Designing an antibody Fv against a nucleoside phosphorylase

The target was the pyrimidine/purine nucleoside phosphorylase of Geotalea uraniireducens: MSEFKNVTIIREANVYFNGGVTSRTIIFDSGCKKTLGVMMPGDYEFNTGSAELMEILSGDLDVLLPGADSWQTIKGGESFDVPANAAFKLKVKSLTDYCCSFLD

The starting Fv, with its heavy and light chains each numbered sequentially, was: VH: QVQLQQSGPRLVRPSQTLSLTCAISGDSVTNEFYSWSWIRQSPSRGLEWLGRTYNNPLRKNDYAVSVKSRITVNPDTSRNQFTLQLNSVTPEDTALYYCARAPRGPFQSSINPPDYWGQGTLVTVSS VL: QSALTQPASVSGSPGQSITISCTGTSSDDGRLLLVNWYQQHPDKAPKVLLYETSKRPSGVSSRFSGSKSGNTASLTISGLQAEDQADYHCSSLGSNRRLVFGGGTKLTVL

Every structure and binding outcome described here was predicted by computation, and none came from an assay.

Grafting heavy F107M onto the starting design left its predicted grip on the target about the same. Heavy Phe107, in CDR-H3, had sat in a largely hydrophobic target pocket. Methionine kept the backbone hydrogen bond to target Thr35 and the packing against Phe46, Met54 and Tyr98, and reached Met39 while giving up Glu52, Phe88, Cys100 and Phe102. A flexible nonpolar side chain could apparently stand in for the ring, but the starting sequence remained the working design.

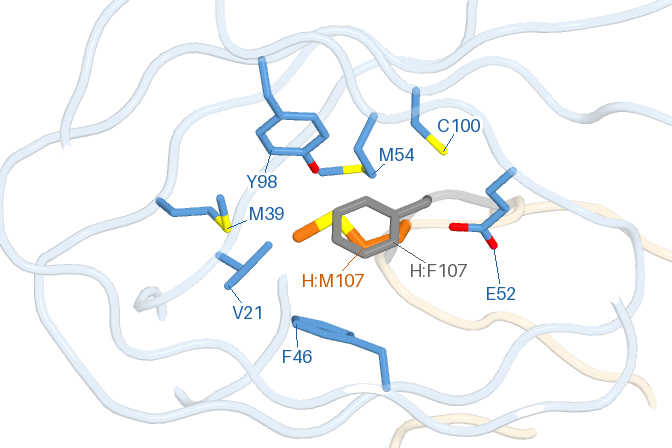
Heavy F107M, with the old side chain gray, the new one orange, and target residues including Met39, Phe46, Met54 and Tyr98 blue. Only one of the repeated predictions is pictured each time, with dashes for its possible hydrogen bonds; the discussion ignores those that don't recur across predictions.

The next change was heavy F33Y+G105R+P106F, and the computed verdict was destabilizing for binding. Heavy Phe33 in CDR-H1 and Pro106 in CDR-H3 had both rested against target Tyr16 and Phe46, while the backbone of heavy Gly105 bonded to that tyrosine. All three side chains grew, so crowding was plausible, but the design could not be placed reliably on the target and the cause stayed open. It was set aside.

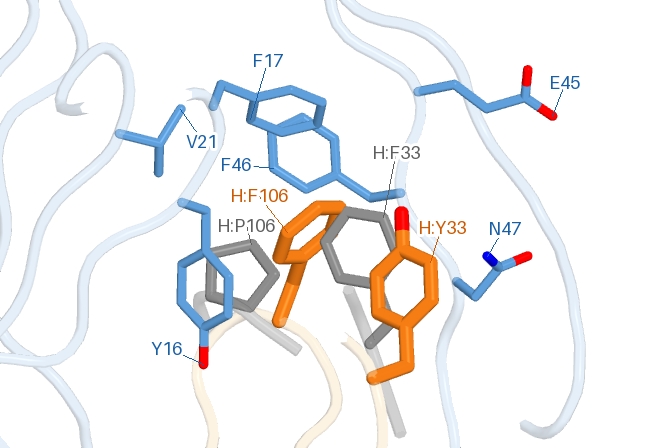
Heavy P106F and F33Y with target Tyr16, Phe17, Val21 and Phe46.

In silico, heavy P106V + light R56N hardly altered affinity. Valine exchanged the proline's contacts with target Tyr16, Val21 and Ser23 for Asn47, Thr48, Glu52 and Phe88, keeping Phe46, in what looked like an even trade. Light position 56, in CDR-L2, only grazed target Asp104 with either residue. Neither substitution was kept.

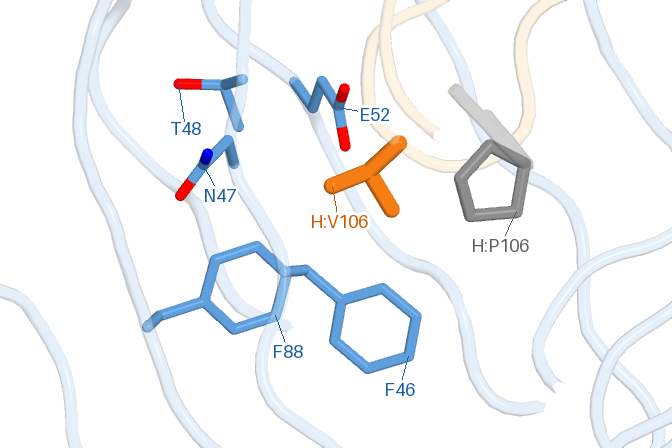
Heavy P106V, with the old binder laid onto the new pose, near target Phe46, Asn47 and Glu52.

With heavy P106V+Q108L + light L93V, the Fv was predicted to bind much as before. This time valine stayed against target Tyr16, Val21 and Phe46. Heavy Leu108 lost the glutamine's hydrogen bonds to target Tyr16 and Glu52 but lay against Lys33, Glu52, Cys100 and Phe102, so packing may have made up for polar contact. Light position 93, in CDR-L3, lost only a faint touch on target Ile10 and Ile27. The working design stood.

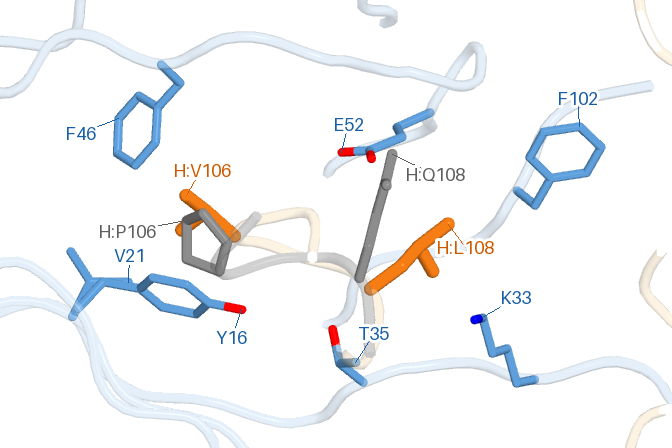
Heavy Q108L and P106V with target Tyr16, Phe46, Glu52 and Phe102.

Putting heavy F107W into the working design left its modelled grip essentially unchanged. Tryptophan kept the backbone bond to target Thr35 and most of the pocket contacts, adding target Leu90 and losing Phe102. The pocket seemed to have room for a larger ring without rewarding it, and phenylalanine stayed.

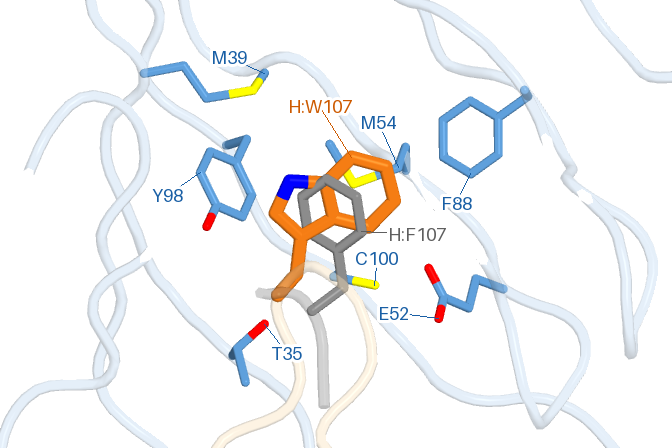
Heavy F107W among target Thr35, Met54, Phe88 and Tyr98.

For heavy P57G+G105S+S109G, the predicted verdict was strongly stabilizing. The glycines, in CDR-H2 and CDR-H3, only brushed target Val15 and Thr25, where their predecessors had packed, and heavy Ser105 kept the backbone bond to target Tyr16. The gains lay elsewhere: heavy Tyr54 and Asn56 formed hydrogen bonds to target Glu12, and heavy Glu32 settled against target Tyr16. Glycine allows backbone shapes that other residues resist, so the loops may have seated better, though no single substitution could be credited. This became the working design.

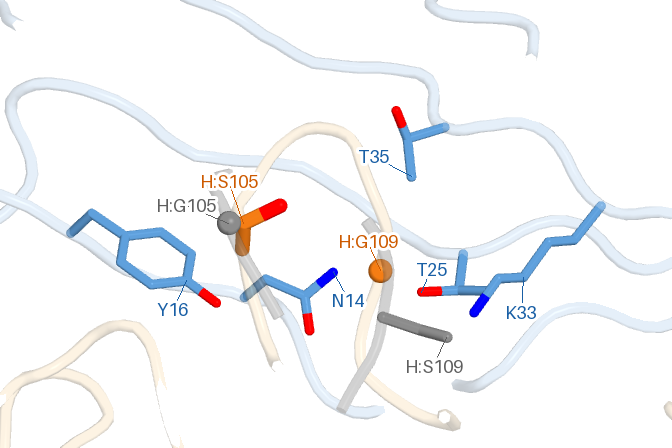
Heavy S109G and G105S with target Asn14, Tyr16, Thr25, Lys33 and Thr35.

Heavy E32M was computed to lower affinity sharply, and was dropped. In CDR-H1, the glutamate had accepted a hydrogen bond from the backbone of target Phe17. Methionine lay against target Tyr16 and Phe17 but had no side-chain oxygen to keep that bond, and the bonds from heavy Tyr54 and Asn56 to target Glu12 vanished too. The polar contact may have helped hold the neighboring loop in place.

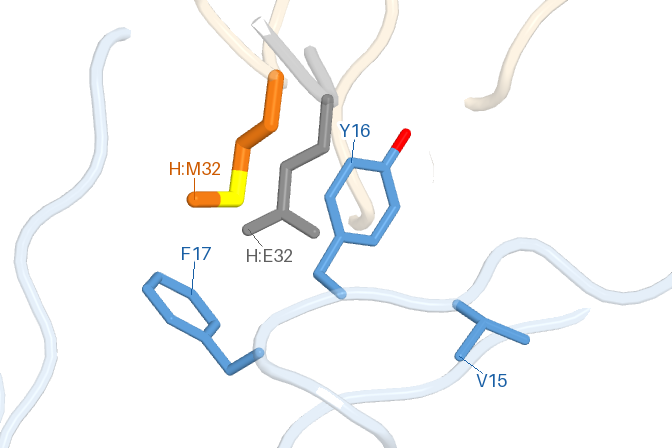
Heavy E32M beside target Val15, Tyr16 and Phe17.

Carrying heavy P106Q + light R97F, the Fv was expected to bind far less readily. Glutamine gained a bond to the backbone of target Asn47 but lost the proline's packing on target Val21 and its backbone bonds to Ser23 and Thr35. In CDR-L3, light Arg97 had touched target Ile10 and formed a salt bridge with Glu12, whereas phenylalanine found no lasting contact. Either loss could have mattered, and neither substitution went forward.

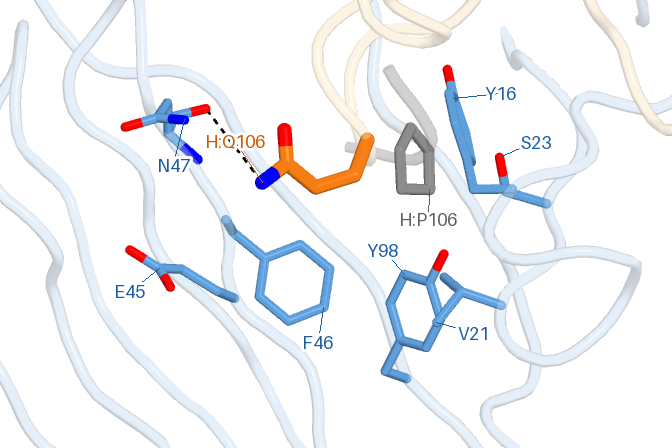
Heavy P106Q with target Tyr16, Val21, Ser23, Phe46 and Asn47.

Grafting heavy G57P+S105G+S110P onto the working design made little difference to its predicted grip, and the set was not adopted. The restored heavy Pro57 and Gly105 only skimmed the target, while heavy Pro110 traded the serine's hydrogen bonds to target Thr25 for packing on Asn14 and Thr35. Undoing two of the earlier substitutions at no clear cost hinted that heavy Gly109 mattered most, although the new proline might have compensated.

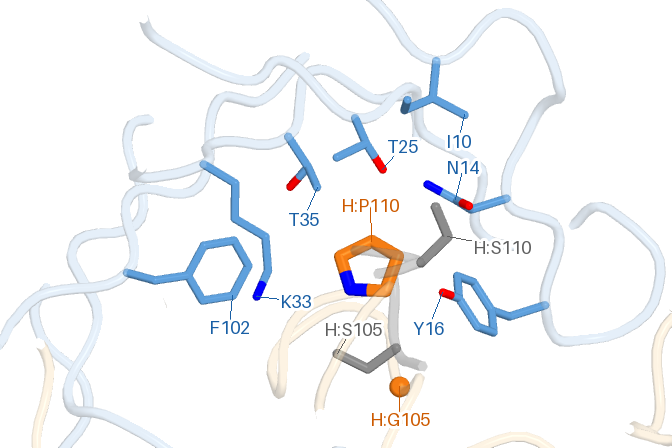
Heavy S110P and S105G with target Asn14, Tyr16, Thr25 and Thr35.

The verdict computed for heavy N55W+N112E was destabilizing. Heavy Trp55, in CDR-H2, just reached target Val15, where asparagine had made no stable contact. In CDR-H3, heavy Glu112 turned a hydrogen bond with target Lys33 into a salt bridge, yet that loop lost backbone bonds to target Tyr16, Thr25 and Thr35. A new charge pair has to repay the cost of shedding water, and either that cost or the tryptophan's bulk may have hurt. Both were discarded.

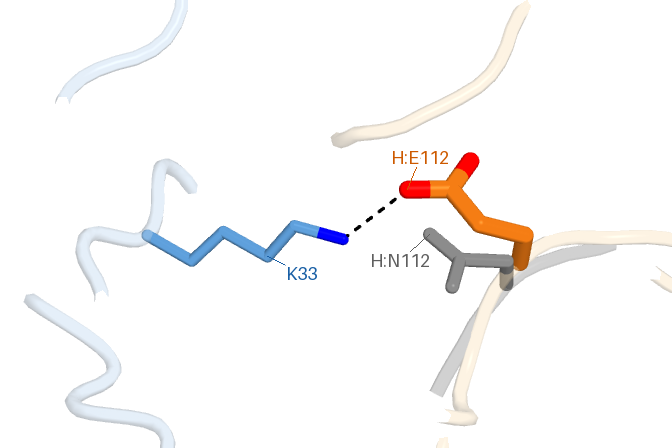
Heavy N112E beside target Lys33.

In silico, heavy N55I+F107I + light Y51N lowered affinity. Heavy position 55 stayed out of steady contact. Heavy Ile107 still occupied the pocket but lost target Tyr98 and the backbone bond to Thr35, and shortening the light framework residue Tyr51 removed its hydrogen bond to target Ser50. A short, branched side chain may have suited the pocket less well, but its effect was not isolated. The working design was retained.

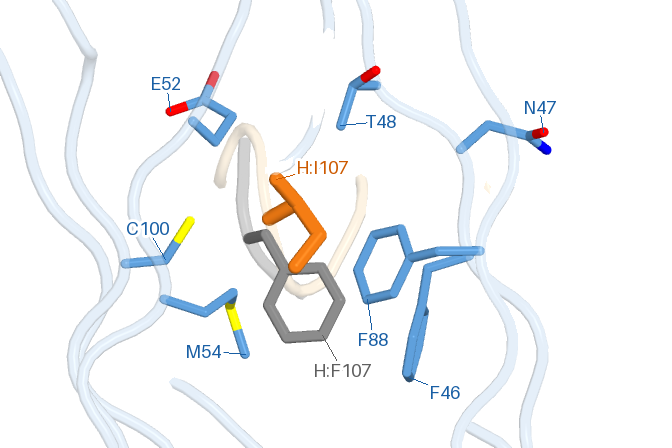
Heavy F107I among target Phe46, Glu52, Met54, Phe88 and Cys100.

With heavy S105G+Q108S+I111F, all in CDR-H3, the modelled Fv bound about as before. Heavy positions 105 and 108 kept their bonds to target Tyr16 and Lys33, respectively. These ran through the binder's backbone, which may explain why smaller side chains were tolerated. Heavy Phe111 exchanged a backbone bond to target Lys33 for contact with Ile10. Nothing was carried forward.

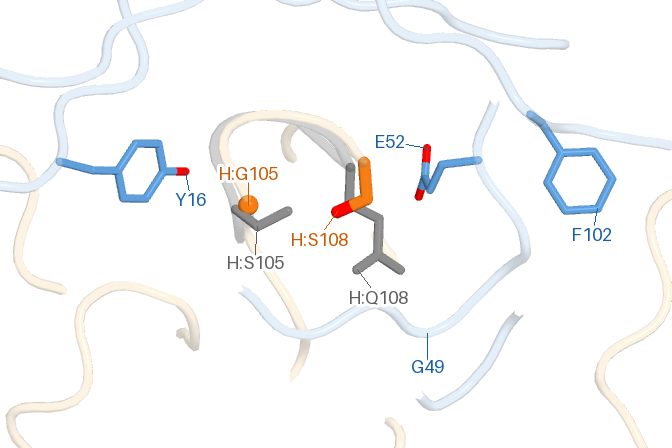
Heavy Q108S and S105G with target Tyr16, Gly49, Glu52 and Phe102.

Adding heavy E32Q to the working design left its computed grip much the same. Like glutamate, glutamine leaned on target Tyr16 and bonded to the backbone of Phe17. Set beside the methionine result, this suggested that the position needed a hydrogen-bond acceptor and could do without the charge. Glutamate stayed.

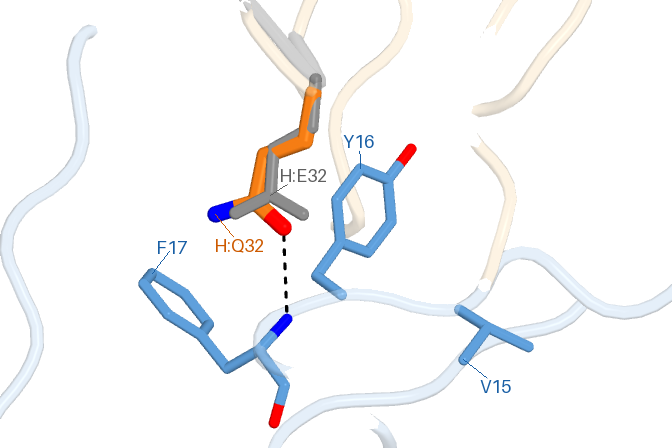
Heavy E32Q beside target Val15, Tyr16 and Phe17.

For light T53V+R97Y, the predicted verdict was stabilizing, and the pair entered the working design. Light Val53, in CDR-L2, nestled against target Gly31, which threonine had only grazed. Light Tyr97 gave up the salt bridge to target Glu12 but still covered both Ile10 and Glu12, as phenylalanine in the earlier design had not. Light Glu52 also gained a salt bridge to target Lys33. The arginine's charge thus seemed dispensable, though the credit could not be divided between the substitutions.

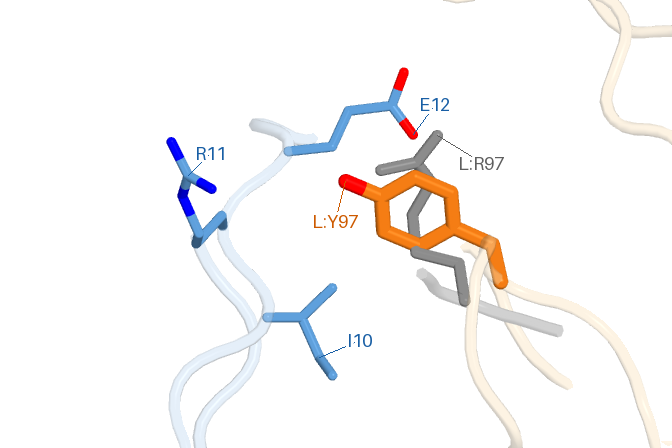
Light R97Y with target Ile10, Arg11 and Glu12.

Light K55R was computed to raise affinity slightly, and was kept. In CDR-L2, lysine had simply rested against target Asp104. Arginine formed a salt bridge with it, lay against target Phe102 and bonded to the backbones of Phe102 and Leu103. Its broad guanidinium group can donate hydrogen bonds in several directions, which probably suited this oxygen-rich end of the target chain.

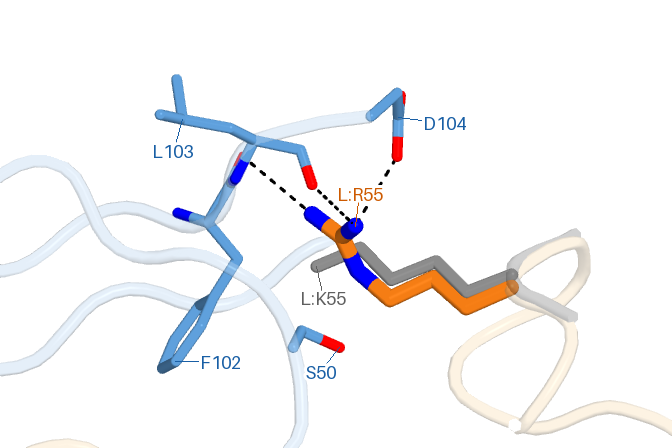
Light K55R with target Ser50, Phe102, Leu103 and Asp104.

With heavy K60R, the Fv was expected to bind as before. Either residue at this CDR-H2 position formed a salt bridge with target Glu12, so here arginine seemed to add nothing of its own. Elsewhere, heavy Asn56 regained its bond to that glutamate, while light Arg55 lost its salt bridge to target Asp104. Lysine was retained.

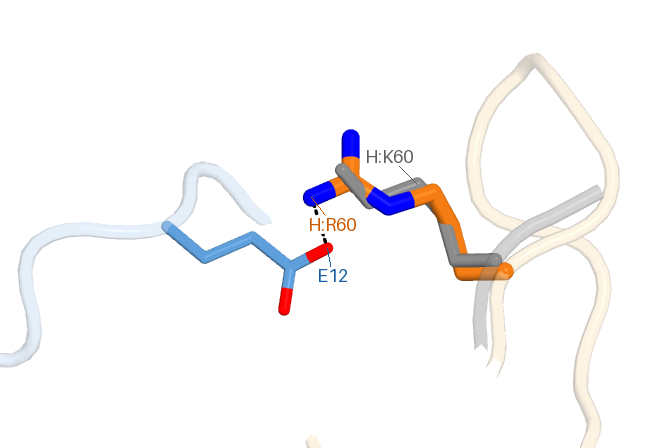
Heavy K60R beside target Glu12.

Grafting light Y51L+Y97W onto the working design left its predicted grip about level. Light Leu51 lost the hydrogen bond to target Ser50, but light Arg55 picked up that partner, perhaps offsetting the loss. Light Trp97 covered target Ile10 and Glu12 as tyrosine had. The pair was not taken up.

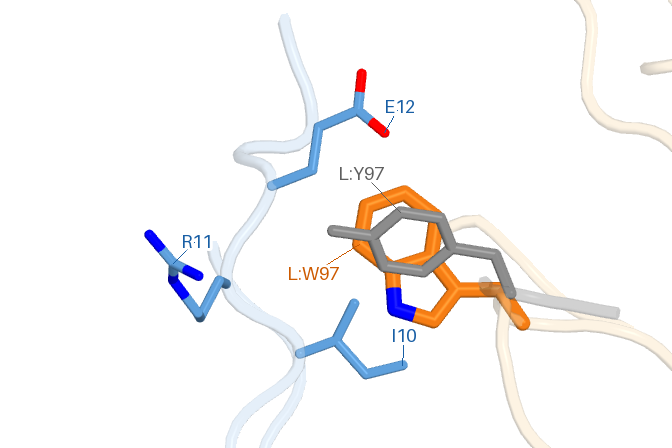
Light Y97W with target Ile10, Arg11 and Glu12.

For heavy E32Q+N112G + light Y97L, the computed verdict was strongly destabilizing. Heavy Gln32 kept its bond to target Phe17 and had been neutral alone, so suspicion fell on the other two. Heavy Gly112 lost the hydrogen bond to target Lys33, light Leu97 held target Ile10 but no longer Glu12, and heavy Pro106 lost backbone bonds to target Thr35 and Tyr98. These effects could not be separated, and the design was dropped.

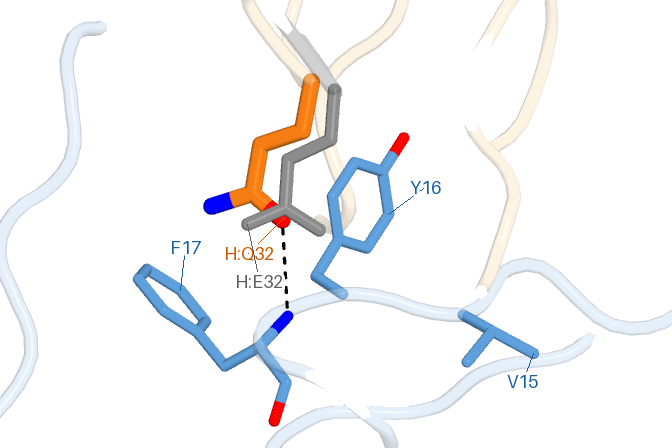
Heavy E32Q with target Val15, Tyr16 and Phe17.

The best design overall therefore carried heavy P57G+G105S+S109G and light T53V+K55R+R97Y. It was predicted to bind far better than the start, with a confidently modelled interface, and its sequence was: VH: QVQLQQSGPRLVRPSQTLSLTCAISGDSVTNEFYSWSWIRQSPSRGLEWLGRTYNNGLRKNDYAVSVKSRITVNPDTSRNQFTLQLNSVTPEDTALYYCARAPRSPFQGSINPPDYWGQGTLVTVSS VL: QSALTQPASVSGSPGQSITISCTGTSSDDGRLLLVNWYQQHPDKAPKVLLYEVSRRPSGVSSRFSGSKSGNTASLTISGLQAEDQADYHCSSLGSNYRLVFGGGTKLTVL

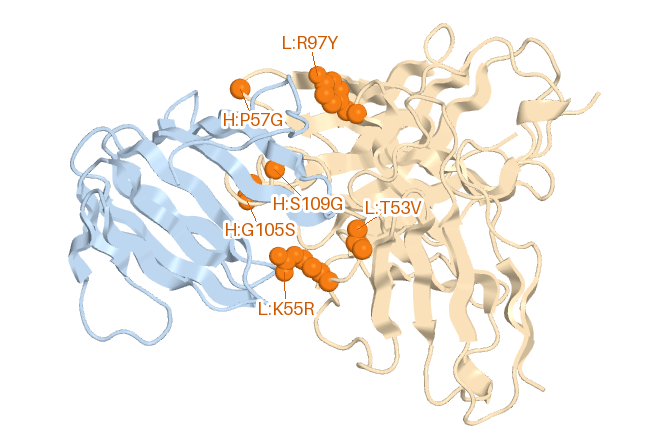
The whole final complex, with the target pale blue, the binder pale orange and the side chains that differ from the start as orange spheres.

So what did this target want from a binder? The predictions favored a large hydrophobic side chain at heavy 107, in the pocket around target Phe46, Met54 and Tyr98, where phenylalanine, methionine and tryptophan fared alike. Beside it, they favored a compact nonpolar residue, proline or valine, at heavy 106, with heavy Phe33 against target Tyr16 and Phe17. Heavy 32 appeared to need an acceptor, glutamate or glutamine, for the backbone of target Phe17. The largest predicted gain came with glycines at heavy 57 and 109 and serine at 105, introduced together.

Around that core, the favored design met target Glu12 with heavy Tyr54 and Lys60, and target Lys33 with heavy Asn112 and light Glu52. The predictions also favored tyrosine or tryptophan at light 97 alongside valine at light 53, and, slightly, arginine at light 55.

The clearest thing to avoid was methionine at heavy 32. Predicted binding also fell in designs that enlarged heavy 33, 105 and 106 together, replaced heavy Asn55 or Asn112, or used glutamine at heavy 106, isoleucine at heavy 107, or phenylalanine or leucine at light 97. Those substitutions came only in combinations, so each remained a suspect whose individual cost was unknown.